Mutating a minibinder against ribosomal RNA small subunit methyltransferase D

The target, ribosomal RNA small subunit methyltransferase D from Alteromonadales: MARLSSRKHSNQSNKSNNGSGQVRIIAGQWRGRKLKVLNSQGLRPTTDRVKETVFNWLSPYLHNSHCLDLFAGSGSLGFEALSRFASFTTFVEKDAQAAKQLKANLQVLELSSEQAKLINQDALQWLKQTPSEAYDIVFIDPPFRCELLAPSCAMLNDNGWLKPDALVYLEFENEANEPQLPANWHCIKEKQAGQVSYRLYQLT

The starting design, a 70-residue minibinder: MDFKNMSDAELKRYLIEISEEAENPDAPEVLSYLLYLLHKDRKELVSILEEFQESGESIDEFIEDVRGLI

In silico complex, binder last:
């Protein structure tokens, strides 16, 4: 329910929702830019209010960072990071149609292979591979009720995907069903919006 | 302040401090941009900060001006 609190309540064109939707980049070099996304299969961008909060938290860390959007969906978080001067983002997306749309949006923004990479794989399978790089900032916003948080966090931590002092953003339902997290992850920011919690952790 | 001779760590600390003092809601976006300049074009960053120091502007006016550069 909280994820349906959308940017559309203030100034949307309801006529444009048949077959496609849009995600808005809030700030940075592409401020105000709208990107086409699929509006089916549960692909929902993080609300503008949540993006504003999260990226305010991240503002001292985004410059020249390597980011991972592990459950990319529309890519809303990964594109916002690039707009706010992250140097690189890997987008991981399991669904072939969503991945195709992400690739099209990378081309619309004229992003080179040195600025962005798209991986059309299941996130947990991808995390089992030997990492070619480690990340400064990771976004973990999996589909609700799929119990993907705890395994994702464990693999990120144990398989060498994270730089020292990395930041990990988690978004999850407000149930008592919190994931079991690595002991060296410390919550430094936390907020609730409706039925969703979002937190920022820093590795020690 | 002698921005030209400050270390990267000292400049980063200064930029974070002015962002935290700001009331302008665009301060986080501007912080990310100025930290990006620290890496990409230190001379441009120092020039921006020297102009701010000479101008006598408030921090919030500075944030507004820099946002216009993005």
């Amino acid at each position: 329910m909280a994820r349906l609190s959308s940017r559309k309540h203030s100034n949307q064109s309801n006529k444009s929702n048949n077959g496609s939707g849009q995600v808005r980049i809030i700030a940075g070099q592409w401020r105000g830019r709208k990107l086409k996304v699929l509006n089916s299969q549960g692909l929902r961008p993080t609300t503008d209010r949540v993006k504003e909060t999260v990226f305010n938290w991240l503002s001292p860390y985004l410059h020249n960072s390597h980011c991972l959007d592990l459950f990319a969906g529309s890519g809303s978080l990964g594109f916002e990071a690039l707009s706010r001067f992250a140097s690189f983002t890997t987008f991981v997306e399991k669904d072939a149609q969503a991945a195709k749309q992400l690739k099209a949006n990378l081309q619309v923004l004229e992003l080179s292979s040195e600025q962005a990479k798209l991986i059309n794989q299941d996130a947990l399978q991808w995390l089992k591979q030997t990492p070619s790089e480690a990340y400064d900032i990771v976004f973990i916003d999996p589909p609700f009720r799929c119990e993907l948080l705890a395994p994702s966090c464990a693999m990120l931590n144990d398989n060498g995907w994270l730089k020292p002092d990395a930041l990990v953003y988690l978004e999850f339902e407000n149930e008592a069903n919190e994931p079991q997290l690595p002991a060296n992850w410390h919550c430094i920011k936390e907020k609730q919006a409706g039925q969703v919690s979002y937190r920022l952790y820093q590795l020690t | 302040m002698d921005f030209k001779n400050m270390s990267d760590a000292e400049l980063k600390r200064y930029l974070i401090e002015i962002s935290e003092e700001a009331e302008n809601p665009d301060a986080p976006e501007v912080l990310s941009y100025l930290l990006y300049l620290l890496h990409k074009d230190r001379k441009e960053l120092v020039s921006i900060l020297e102009e701010f120091q000479e101008s006598g502007e408030s921090i919030d006016e500075f944030i507004e001006d820099v946002r216009g550069l993005i």

The site combines the target's helical residues N56, S59 and R84 with its loop residues A27, G28, Q29, R31, P60, L62, H63, N64 and F85. The binder meets it mainly through helix 2, with help from helix 4 and the last residue of the chain. All structures and binding changes here are computed, not measured. Each mutant is built from, and compared with, the best design so far, called the incumbent.

1. Problem: Binder L31, in helix 2, rests against target S59 and P60. Is L to M at position 31 worth pursuing? Solution: No, predicted binding is far worse, and no reliable pose emerges. Flexible methionine may fit this patch less snugly than branched leucine.

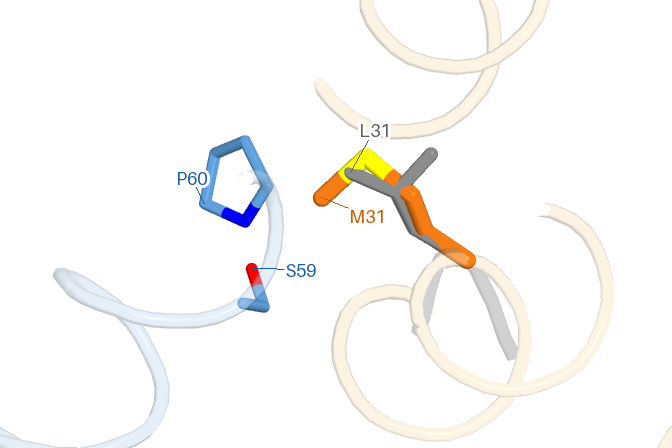
L to M at position 31, with the old side chain gray, the new one orange, and target S59 and P60 blue. Only one of the repeated predictions is pictured each time, with dashes for its possible hydrogen bonds; the description keeps to bonds found in a majority of the models.

2. Problem: In helix 2, P28 touches target N56, and S32 hydrogen-bonds to the backbone of target S59. Would P to R at position 28 with S to A at position 32 lose grip? Solution: Yes, the modelled grip loosens greatly, leaving the placement uncertain. Alanine lacks serine's bonding hydroxyl, though either mutation could be responsible.

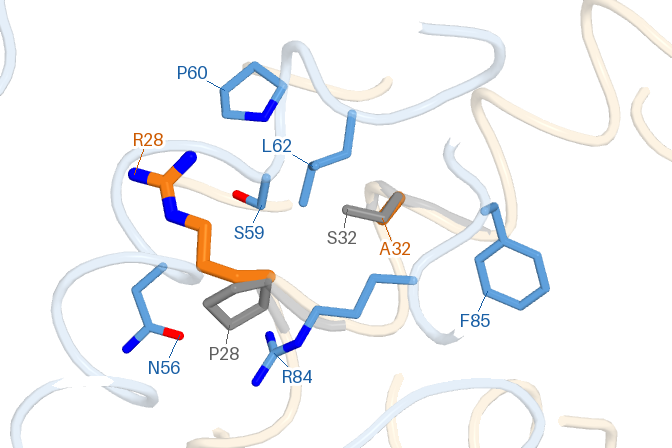
P to R at position 28 and S to A at position 32, near target N56, S59 and P60.

3. Problem: Binder E29 contacts target A27 and G28, hydrogen-bonds to the latter's backbone and forms a salt bridge with target R31. Further along helix 2, Y36 leans on target F85. Does binding get worse or better with E to D at position 29 and Y to W at position 36? Solution: Much worse, the prediction says, with no dependable pose. Aspartate may fall short of its partners, or tryptophan may be too bulky.

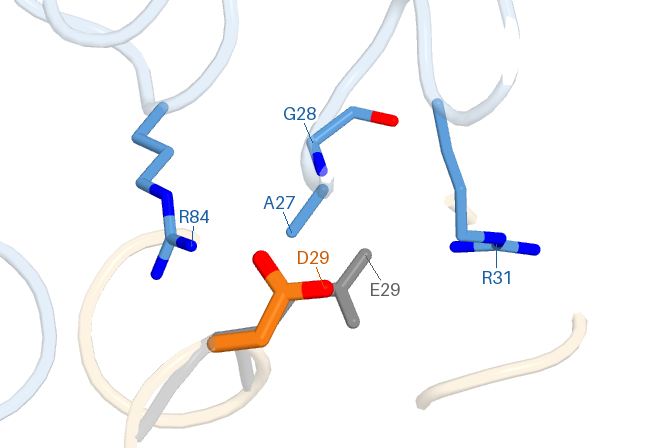
E to D at position 29, with target A27, G28, R31 and R84.

4. Problem: Binder E29 pairs with target R31, while Y33, also in helix 2, meets target F85. Could E to M at position 29 and Y to R at position 33 tighten the hold? Solution: No, the computed hold is far looser and the contacts are unresolved. Losing the negative charge, the aromatic ring or both may explain it.

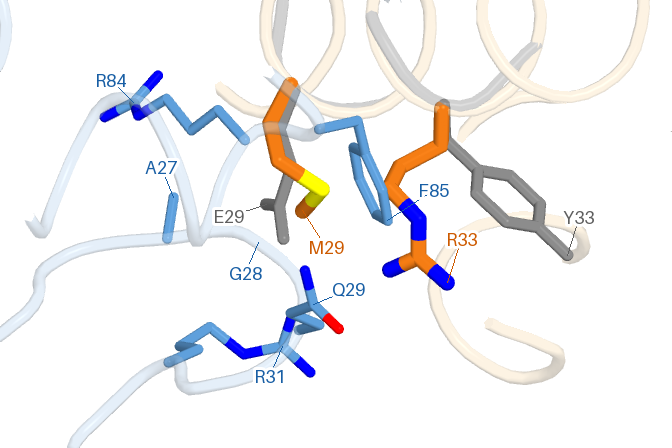
E to M at position 29 and Y to R at position 33, near target G28, R31 and F85.

5. Problem: Binder K12, in helix 1, only grazes target P60 and H63. Is K to L at position 12 worth pursuing? Solution: No, predicted binding falls sharply, with no settled pose. Such faint contacts do not explain the loss.

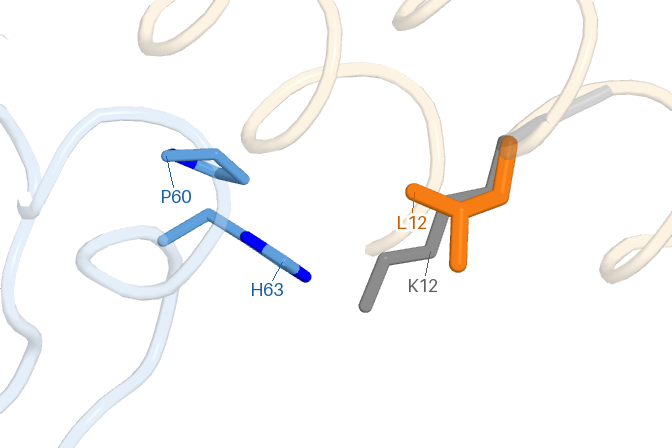
K to L at position 12, with target P60 and H63.

6. Problem: I16, in helix 1, brushes target P60, and binder Y33 lies against target F85. Would I to W at position 16 with Y to V at position 33 lose grip? Solution: Yes, a much weaker grip is expected, and the placement is unclear. Tryptophan might crowd its surroundings, or valine might lack the ring's reach.

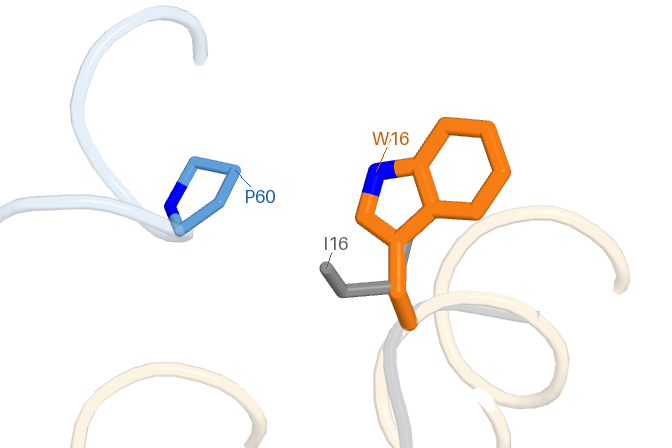
I to W at position 16, beside target P60.

7. Problem: Binder P28 meets target N56, and binder L31 covers target S59 and P60. Is binding worse or better with P to D at position 28 and L to A at position 31? Solution: Far worse, as modelled, without a trustworthy pose. Both mutations remove nonpolar surface, which may cost packing.

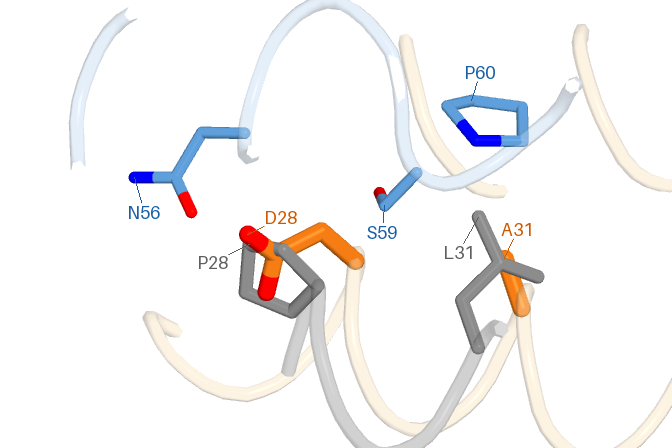
P to D at position 28 and L to A at position 31, with target N56, S59 and P60.

8. Problem: Binder L31 sits on target S59 and P60, while R67, in helix 4, touches target R31 despite their shared positive charge. Could L to T at position 31 and R to E at position 67 give a tighter hold? Solution: No, the predicted hold is much looser, and no new salt bridge can be confirmed. Losing leucine may outweigh any attraction, but the charge reversal is not tested alone.

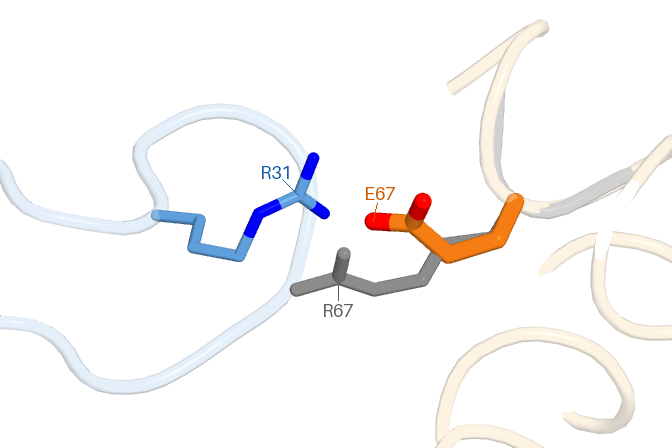
R to E at position 67, beside target R31.

9. Problem: Binder H39, in helix 2, lies against target N64. Is H to L at position 39 worth pursuing? Solution: No, computed binding is far worse and the pose is uncertain. A purely nonpolar side chain probably suits this polar loop poorly.

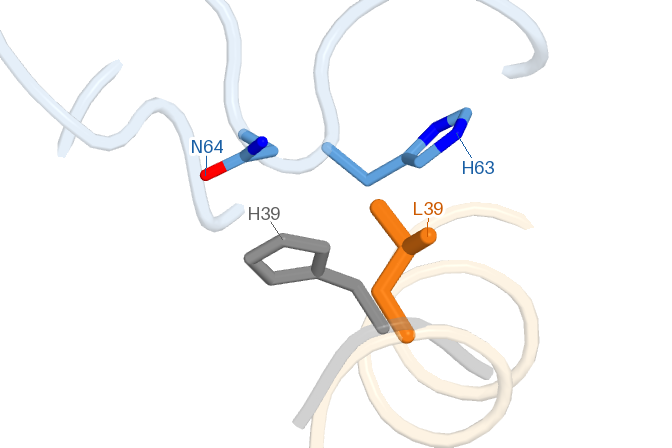
H to L at position 39, with target H63 and N64.

10. Problem: Binder R67 sits against the like-charged target R31. Would R to F at position 67 lose grip? Solution: Yes, the predicted grip loosens, with no clear placement. Arginine's flexible, water-friendly side chain may be worth more than relief from repulsion.

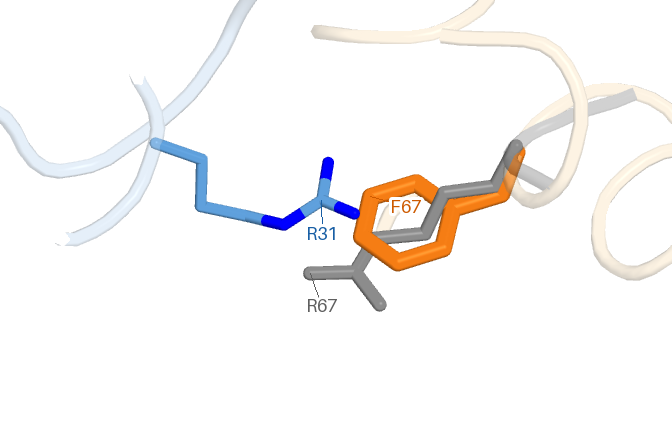
R to F at position 67, beside target R31.

11. Problem: Binder P28 touches target N56. Does binding get worse or better with P to E at position 28? Solution: Much worse is the prediction, and the contacts are unresolved. Proline's compact, rigid ring may help shape this part of helix 2.

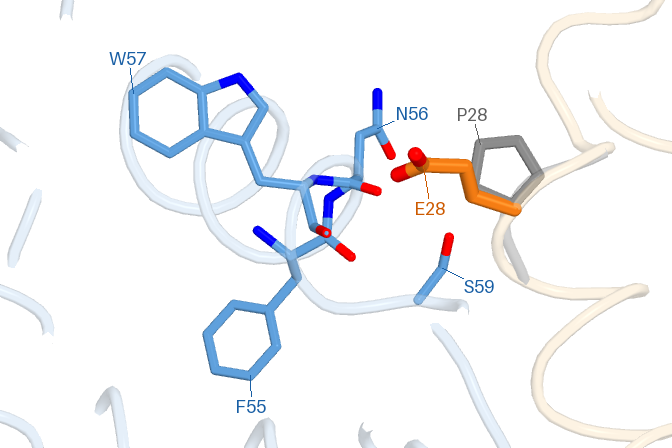
P to E at position 28, with target F55, N56, W57 and S59.

12. Problem: Binder Y33 and R67 contact target F85 and R31, respectively. Could Y to I at position 33 and R to L at position 67 tighten the hold? Solution: No, the modelled hold is far looser, with no reliable pose. Hydrophobicity alone seems a poor substitute at one or both positions.

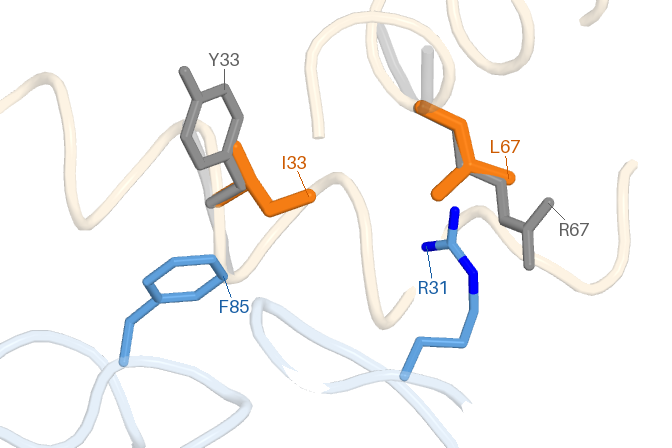
Y to I at position 33 and R to L at position 67, with target F85 and R31.

13. Problem: In helix 2, P28 meets target N56, and L35 nestles against target P60 and H63. Is P to N at position 28 with L to Y at position 35 worth pursuing? Solution: No, predicted binding drops steeply and the placement is in doubt. Tyrosine may be too large, or the lost proline may account for it.

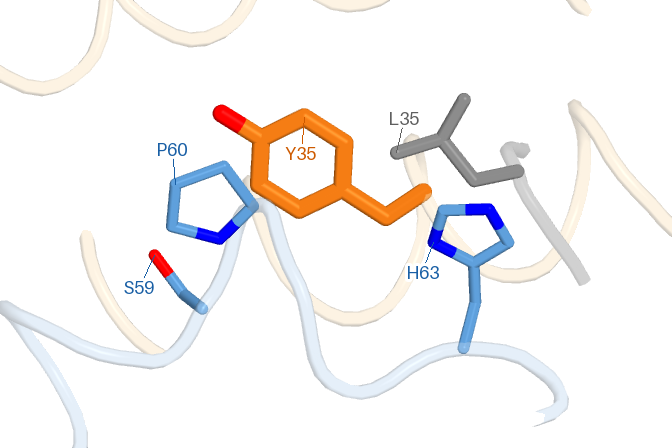
L to Y at position 35, with target S59, P60 and H63.

14. Problem: Binder E64 and L69, in helix 4, make no lasting target contact. Would E to R at position 64 with L to A at position 69 lose grip? Solution: No, the predicted grip tightens, and this mutant becomes the incumbent. Neither new residue steadily touches the target, and binder I70 loses its contact with target G28, so the contacts do not explain the gain.

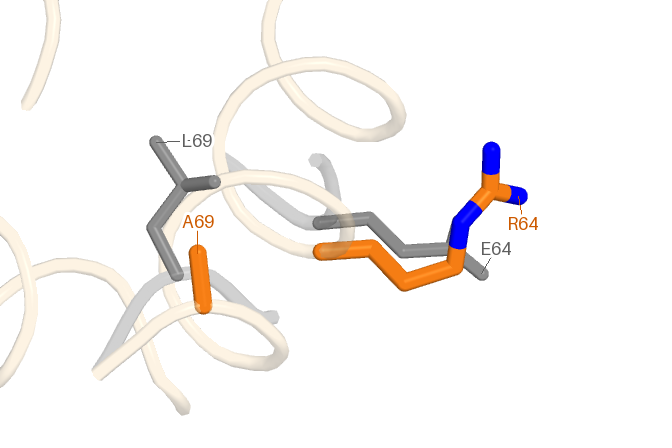
E to R at position 64 and L to A at position 69, with no target residue close enough to draw.

15. Problem: Binder E29 bonds with target G28 and R31, and binder L35 rests on target P60 and H63. Is binding worse or better with E to L at position 29 and L to H at position 35? Solution: Far worse, as computed, with no dependable pose. Leucine cannot make glutamate's polar bonds, and histidine may pack poorly, so either could contribute.

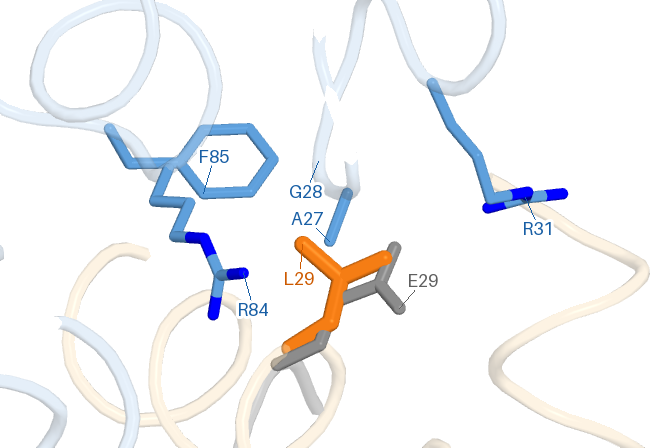
E to L at position 29, near target A27, G28 and R31.

16. Problem: Binder Y33 leans on target F85. Could Y to M at position 33 give a tighter hold? Solution: No, a much looser hold is predicted, and the contacts are unclear. This lone mutation suggests that tyrosine's ring matters against the target's phenylalanine.

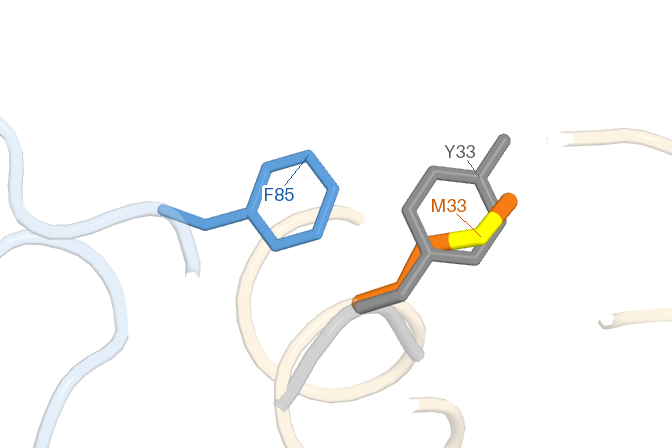
Y to M at position 33, beside target F85.

17. Problem: Binder H39 rests against target N64. Is H to D at position 39 worth pursuing? Solution: Yes, predicted binding is far better, making this mutant the incumbent. D39 keeps that contact and hydrogen-bonds to target H63 and N64. Its carboxylate probably gives this polar loop partners that histidine does not supply here and leucine cannot.

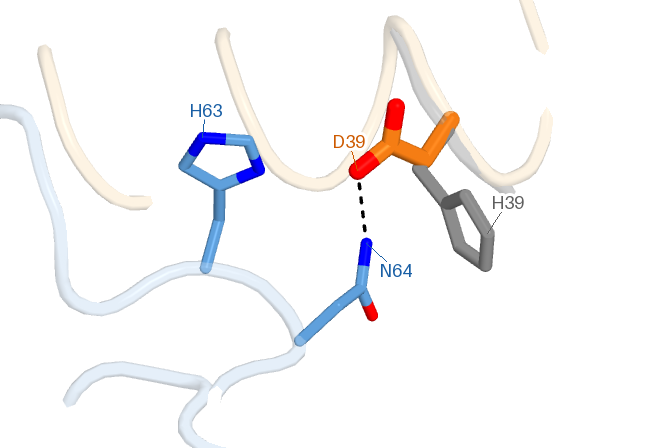
H to D at position 39, with target H63 and N64.

18. Problem: Binder D65 and G68, in helix 4, have no consistent target contact. Would D to E at position 65 with G to K at position 68 lose grip? Solution: No, the modelled grip tightens, and both mutations are kept. Neither new residue steadily engages the target, but binder I70 now touches target G28 and F85. Both replacements favor helices, so a steadier helix 4 may position the chain's end better.

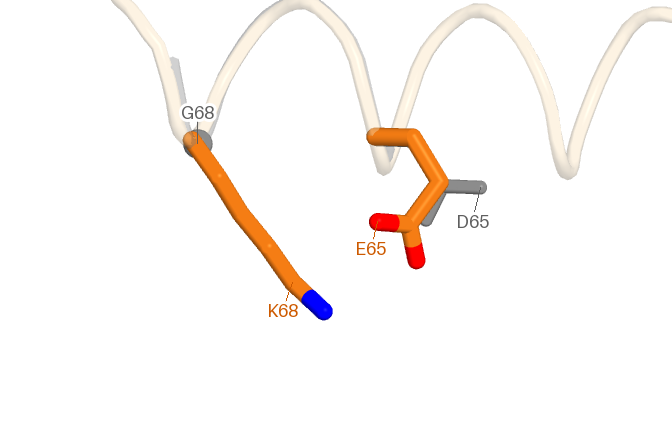
D to E at position 65 and G to K at position 68, with no target residue close enough to draw.

The best design overall is the last incumbent: MDFKNMSDAELKRYLIEISEEAENPDAPEVLSYLLYLLDKDRKELVSILEEFQESGESIDEFIREVRKAI

It carries D39, R64, E65, K68 and A69, and is predicted to bind far better than the start, through a confidently modelled interface.

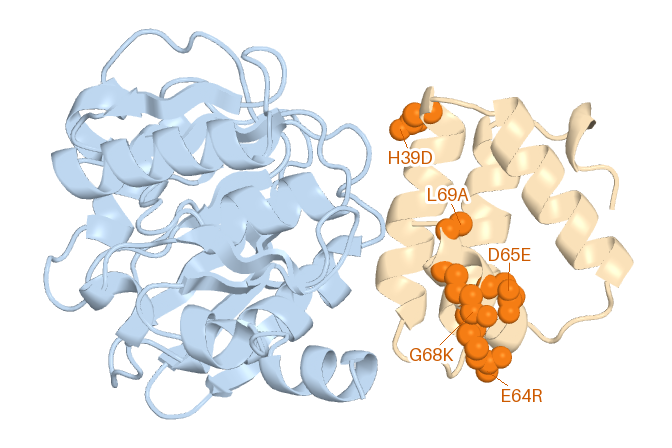
The final complex, with the target pale blue, the binder pale orange and the mutated side chains as orange spheres.

What does this target want from a binder? The predictions favor keeping the face of helix 2 that carries the interface. That means proline at 28 against target N56, leucines at 31 and 35 around target P60, and tyrosines at 33 and 36 against target F85. Glutamate at 29 reaches target R31 and the G28 backbone, while serine at 32 bonds to the backbone of target S59. Single mutations support the choices at 28, 31 and 33, whereas 29, 32, 35 and 36 change only in pairs, so their needs are less certain.

At binder position 39, the predictions favor a short hydrogen-bond acceptor, aspartate, which in the final design retains its bond to target H63. They also favor the two pairs of helix 4 mutations, whose effects are presumably indirect. The things to avoid are nonpolar replacements for binder K12, H39 or R67, the loss of the rings at 28 and 33, and even a mild swap such as methionine for leucine at 31.